The target is a bacterial DUF3387 domain-containing protein, possibly a single domain of it. Its site is a helical surface where hydrophobic side chains lie among lysines, glutamates and other polar residues. The binder is a nanobody.

Target sequence: MAKKGKTDPTPTEAQVEQYEMLYPILTNLLVETKELSKKKPDNPLNKLKVQMVNKILLQVKDVLANDPALQFLDMLDDETLPSNSDAVFIIAQYEAAMEQFRSKHYYQDKNTYKMRWHTK

Starting nanobody: QVQLVESGGRLVQTGGSLRLSCAASGDTSGVRNQGWFRQAPGKEREFVAAIVVVLGITYYADSVAGRFTISRDNAKNTVALQMNSLKPEDTAIYYCAASFSVFFDHGYHYWGQGTQVTVSS

This is the structural model for those sequences.
Amino acid sequence: MAKKGKTDPTPTEAQVEQYEMLYPILTNLLVETKELSKKKPDNPLNKLKVQMVNKILLQVKDVLANDPALQFLDMLDDETLPSNSDAVFIIAQYEAAMEQFRSKHYYQDKNTYKMRWHTK
Amino acid sequence: QVQLVESGGRLVQTGGSLRLSCAASGDTSGVRNQGWFRQAPGKEREFVAAIVVVLGITYYADSVAGRFTISRDNAKNTVALQMNSLKPEDTAIYYCAASFSVFFDHGYHYWGQGTQVTVSS
């Protein structure tokens, strides 16, 4: 019996550390992919770039391993190679999931007014 | 302003091993990737290997995958390329490179002066 009802648990300190390292890289990846798409949206993203993107996306999936959004996060297809615009669409979903993850577990301490992560 | 200094290139026999090193200095705070390109006589410069500075993710050209290993010492700001099972077609000038782009094969690079690797049969 596999009871699928586990709630979205509070992240560990290790997950938060990985999140903080990954988030700016993911944001930059999206910006750079948008630049490619702006000029040539239908051109395929080359195989080396697909490999680079997918390795970063796998790290994001590790951070989000227990998050419900994970089931909707796709990898880029390394056989048929996505267009630049398709890559933007996929990568943007990861950035949105990471922002939602932060909003669920990141809060302002009402005594110090500093932003903090809920961690276990 | 990133300065890169390579070392370790030399003559080796087929099947041998060699370790290249690259020290980075200057304002490295924005560097996203470090790695290696190579250029054989009469050919275009080609990608060899890269490592994402913060994440430690590694990438290899198909021609060197399984034989070469890139690593980085974050404290010393140095990158190494361990080259095993060397073949004559690995003969080239190897250039250390640093990039502010997440796509190491794209955008502007800072380059070292190169170090010659020669693999004899």

Every structure and binding outcome described here comes from computation, not from experiment. Residues are numbered sequentially along each chain rather than by an antibody scheme.

In the starting nanobody, CDR2 residues Val54 and Leu55 lie over the target's Met21 region, while Ile57, Thr58 and Tyr59 meet the helix bearing target Lys55. In CDR3, Ser101, Val102 and Phe103 gather around target Glu32, and Asp105 forms a salt bridge with target Lys49. All substitutions are in the nanobody.

## Asparagine at 103

F103N is predicted to be severely damaging. The original CDR3 phenylalanine packs against target Leu29, Glu32, Lys49 and Val53, whereas the mutant cannot be placed reliably. A small polar amide is probably a poor replacement for a ring lying among aliphatic groups.

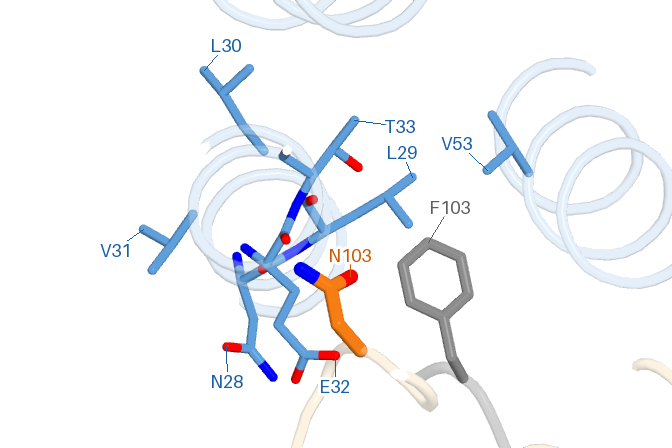
F103N overlaid on the earlier pose near target Leu29, Glu32 and Val53, with the old side chain gray, the new one orange and target residues blue. These views use one predicted model apiece and draw its polar contacts as dashes; some don't hold up in repeat predictions, and the text doesn't count them.

## Glutamine at 106

H106Q is predicted to weaken binding. In the starting CDR3, His106 rests against target Lys49. Glutamine remains polar but lacks the flat ring, which may matter for that contact, although the mutant's pose is too uncertain to confirm this.

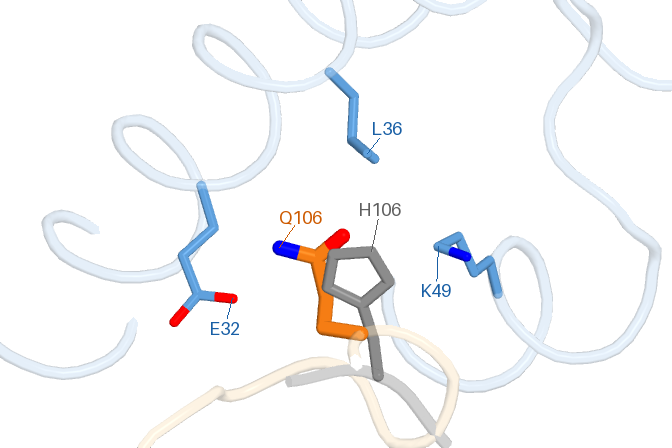
H106Q with target Glu32, Leu36 and Lys49.

## Glutamine at 57

I57Q is computed to be highly unfavorable. Ile57 of CDR2 sits against target Lys55, Ile56 and Gln59, and no dependable arrangement emerges with glutamine. The likely cost is replacing hydrophobic packing with an amide that needs water or hydrogen-bond partners.

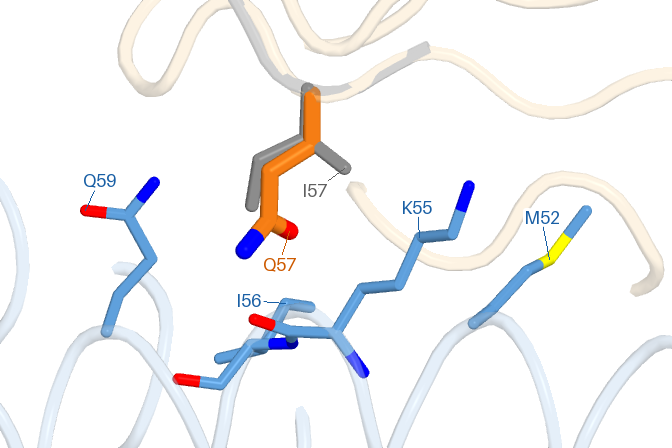
I57Q overlaid on the earlier pose beside target Lys55, Ile56 and Gln59.

## Aspartate at 52

The V52D mutant is a much poorer predicted binder. Val52 of CDR2 only grazes target Ile25, so lost contact hardly explains the effect. The mutant's placement is unresolved, but bringing a carboxylate near this nonpolar surface may carry a large desolvation cost.

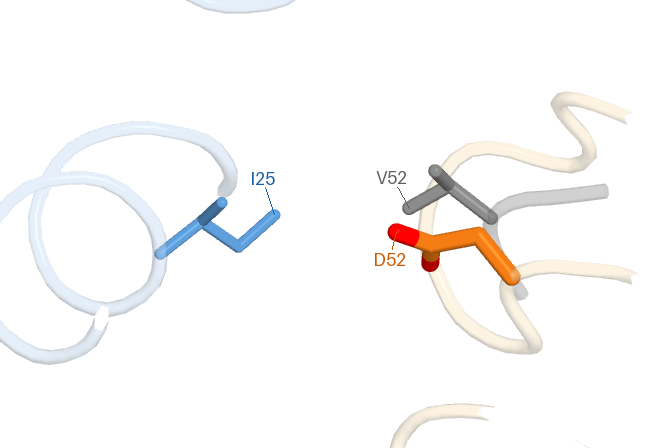
V52D beside target Ile25.

## Charges at 57 and 106

I57K/H106E is predicted to destabilize the complex greatly. Charged side chains replace the isoleucine against target Lys55, Ile56 and Gln59 and the histidine against target Lys49. The new lysine might repel target Lys55, but without a trustworthy pose the two effects cannot be separated.

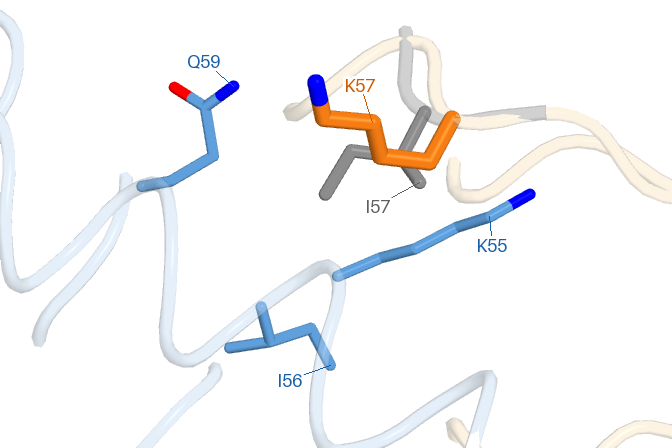
I57K with target Lys55, Ile56 and Gln59.

## Phenylalanine at 59, leucine at 104

Y59F/F104L is computed to be unfavorable. Binder Tyr59 contacts target Gln51, Met52 and Lys55 and hydrogen-bonds to the Met52 backbone, while binder Phe104 just brushes that methionine. Losing either the hydroxyl or the CDR3 ring could contribute, and the new contacts remain uncertain.

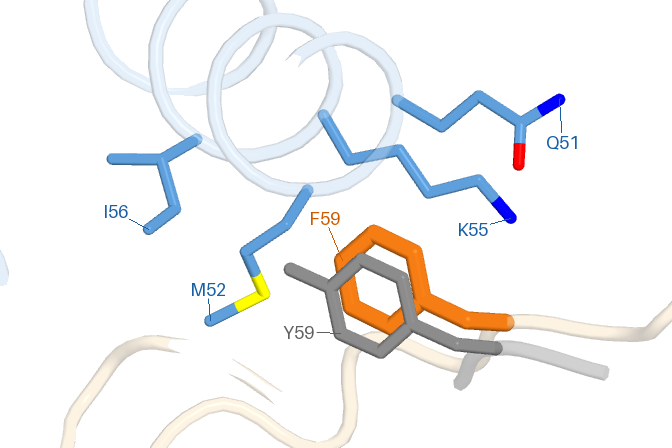
Y59F with target Gln51, Met52 and Lys55.

## Methionine at 103

F103M is predicted to weaken binding sharply. Methionine preserves hydrophobicity at the position facing target Leu29 and Val53, yet yields no convincing binding mode. This suggests that the ring's rigid, flat shape matters too.

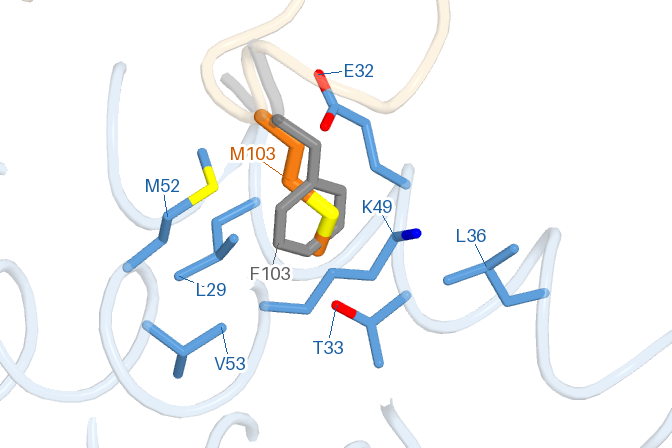
F103M among target Leu29, Glu32, Lys49 and Val53.

## Tyrosine at 57

I57Y gives a poorer predicted binder, though the loss is smaller than with glutamine. Its contacts cannot be assigned confidently. Tyrosine may retain some nonpolar packing near target Ile56 while fitting less well than the compact isoleucine.

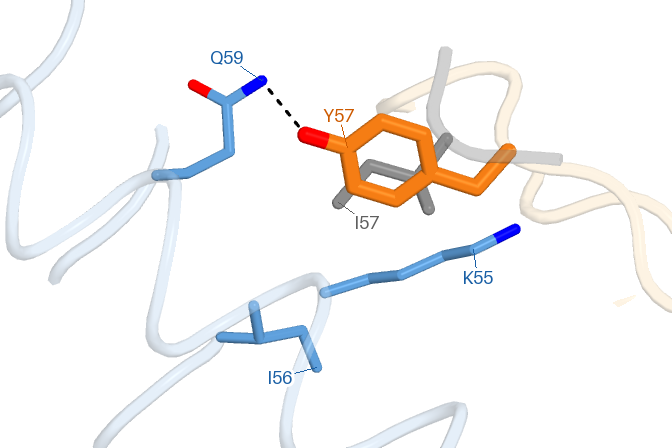
I57Y with target Lys55, Ile56 and Gln59.

## Leucine at 103

F103L is predicted to be very damaging. The mutant has no well-defined pose, and its shorter, branched side chain probably cannot span target Leu29, Lys49 and Val53 as the ring does. The starting nanobody remains the best design so far.

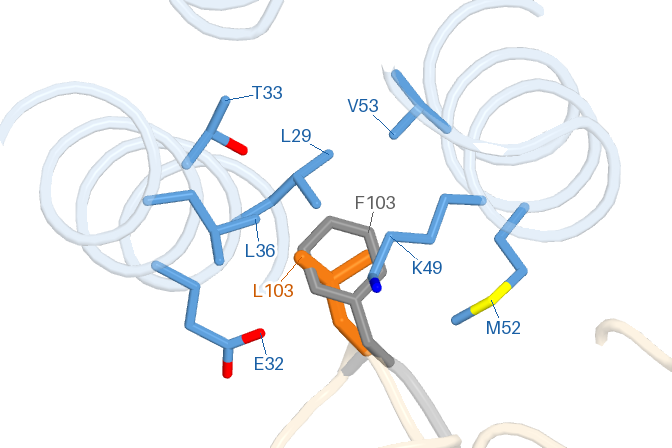
F103L among target Leu29, Glu32, Lys49 and Val53.

## Alanines at 54 and 101

V54A/S101A is predicted to be advantageous, and both substitutions are carried forward. Where binder Val54 packs against target Met21, alanine only skims Met21 and Ile25. Position 101 loses its hydrogen bond to target Glu32 and keeps a marginal contact, but the backbone of binder Phe103 gains a bond to that glutamate. Smaller side chains may let the loops settle differently, though neither substitution can be credited alone.

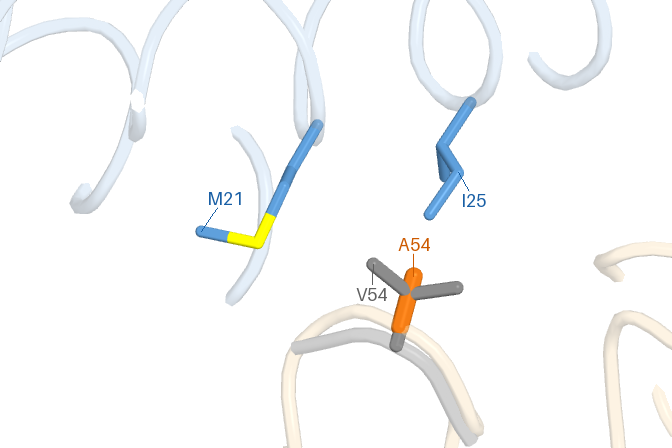
V54A beside target Met21 and Ile25.

## Proline at 55, valine at 101

Added to this double-alanine design, L55P/A101V is predicted to destabilize the complex. Binder Leu55 covers target Met21, Leu22 and Ile25, whereas proline reaches only Met21, and framework Phe47 also loses target Leu48. Binder Val101 and Val52 now pack against target Glu32 and Ile25 respectively, but these gains apparently fail to compensate.

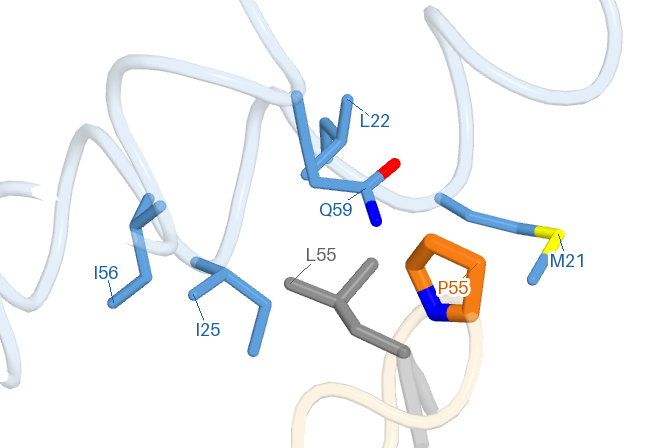
L55P with target Met21, Leu22 and Ile25.

## Tryptophan at 103, leucine at 105

F103W/D105L is computed to be strongly unfavorable. In the best design so far, Phe103 is surrounded by target Leu29, Glu32, Lys49, Met52 and Val53, and binder Asp105 pairs with that lysine. Tryptophan may be too bulky, and leucine cannot form the salt bridge. With no reliable model of the mutant complex, either could be responsible.

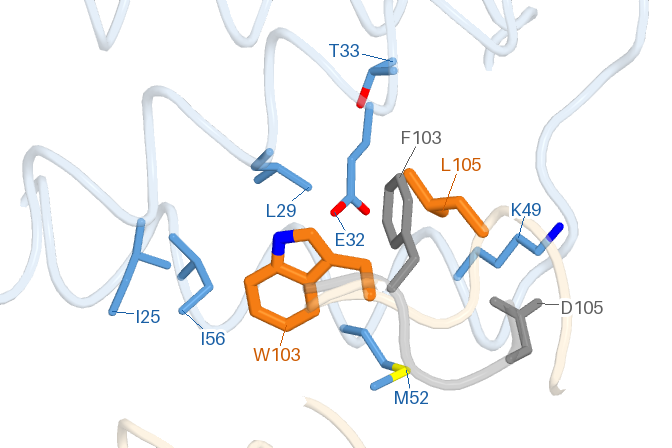
F103W/D105L with target Leu29, Glu32, Lys49 and Met52.

## Aspartate at 55

L55D is predicted to weaken binding greatly. It puts a charge where leucine meets the hydrophobic cluster of target Met21, Leu22 and Ile25, and no clear pose results. Like the proline-containing mutant, it suggests that this patch needs substantial nonpolar cover.

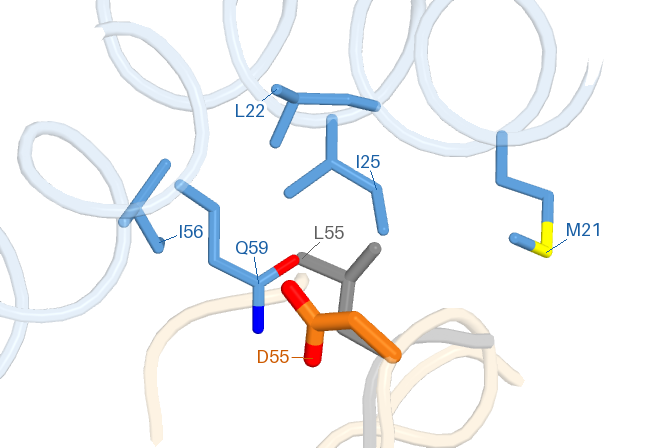
L55D overlaid on the earlier pose near target Met21, Leu22 and Ile25.

## Alanine at 103

F103A makes a far poorer predicted binder. Its placement is uncertain, but a methyl group would presumably leave a void between target Leu29, Met52 and Val53. Alanine could still offer a backbone hydrogen bond to target Glu32, which points to the missing ring as the cause.

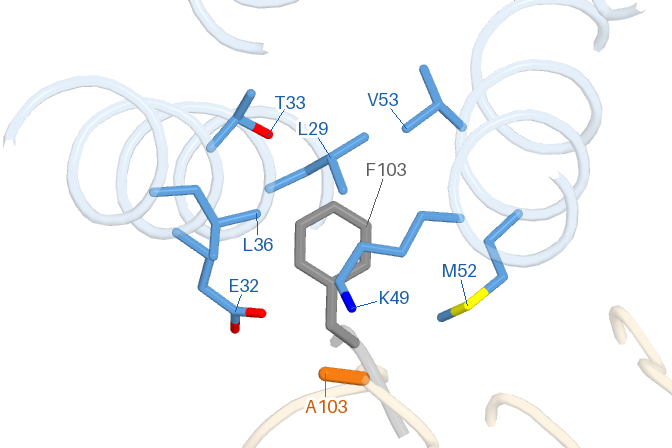
F103A overlaid on the earlier pose among target Leu29, Met52 and Val53.

## Leucine at 102

V102L is predicted to strengthen binding substantially and joins the two alanines in the best design so far. Just before this substitution, binder Val102 packs only against target Ile25. Leucine also reaches target Asn28 and Leu29 while keeping the backbone hydrogen bond to Glu32, so its extra carbon probably fills the surface better.

Elsewhere, binder Val52 gains contact with target Met52, while binder Tyr59 loses both its hydrogen bond to that methionine's backbone and its contact with target Lys55. That bond therefore appears dispensable in this background.

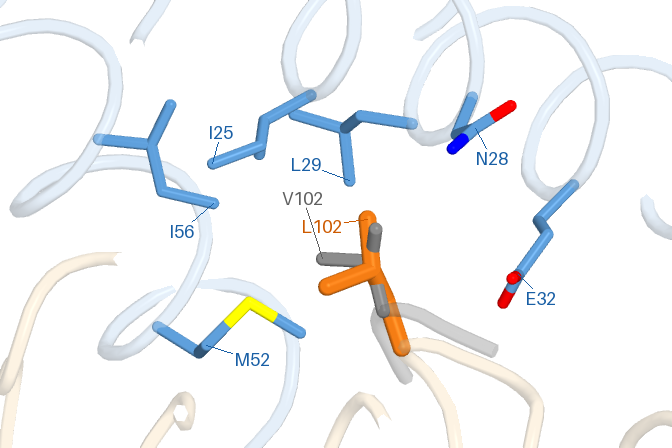
V102L with target Ile25, Asn28, Leu29 and Glu32.

## Arginine at 59, leucine at 103

Y59R/F103L is predicted to be highly damaging. Binder Tyr59 rests on target Met52, and the contacts of binder Phe103 now extend to target Leu36. Removing both rings leaves no credible pose. F103L alone is already very unfavorable in the starting background, so arginine's share is unknown.

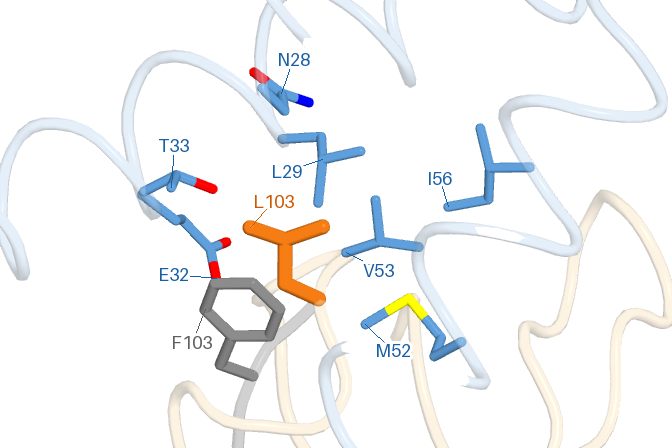
F103L overlaid on the earlier pose near target Leu29, Met52 and Val53.

## Valine at 109

H109V is predicted to stabilize the complex and is retained. Neither histidine nor valine at this CDR3 position makes a persistent contact with the target, so contacts do not explain the gain. An indirect effect on loop conformation is possible.

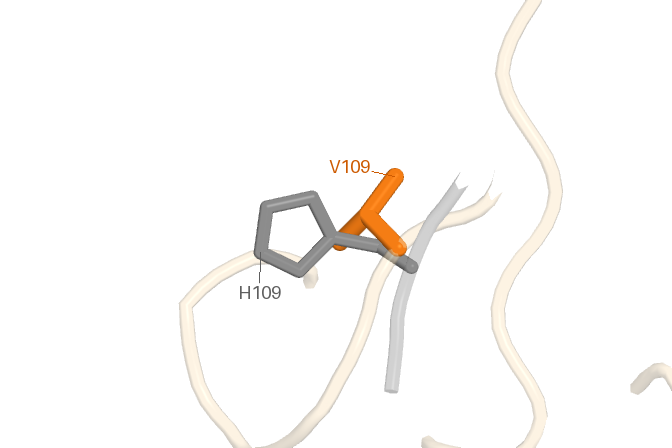
H109V, with no target residue close enough to be drawn.

## The resulting interface

The best design overall is V54A/S101A/V102L/H109V, a much better predicted binder than the start, with a confidently modelled interface.

Final nanobody: QVQLVESGGRLVQTGGSLRLSCAASGDTSGVRNQGWFRQAPGKEREFVAAIVVALGITYYADSVAGRFTISRDNAKNTVALQMNSLKPEDTAIYYCAASFALFFDHGYVYWGQGTQVTVSS

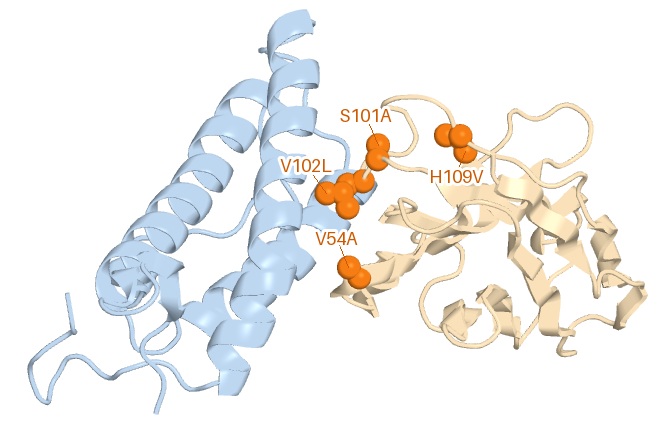
The final complex, with the target pale blue, the binder pale orange and side chains that differ from the start as orange spheres.

The predictions favor a closely fitted hydrophobic core. Binder Phe103 appears central, contacting target Leu29, Glu32, Thr33, Leu36, Lys49, Met52 and Val53. Beside it, leucine is preferred to valine at 102. In CDR2, Leu55 suits the target's Met21, Leu22 and Ile25 patch, Ile57 suits the surface around target Ile56, and binder Val52 and Tyr59 cover target Met52.

Polar contacts surround this core in the model. The backbone at binder positions 102 and 103 bonds to target Glu32, binder Asp105 pairs with target Lys49, and binder His106, preferred to glutamine, lies against target Glu32 and Glu35. Binder Thr58, Tyr60 and Asp62 engage target Lys55, Gln51 and Lys47 respectively, though no mutant tests them.

The predictions thus favor keeping phenylalanine at 103 and aliphatic side chains at 52, 55, 57 and 102, with the alanine pair at 54 and 101 and valine at 109. They disfavor charged or polar groups at the aliphatic CDR2 positions, and every tested replacement of Phe103, even a hydrophobic one.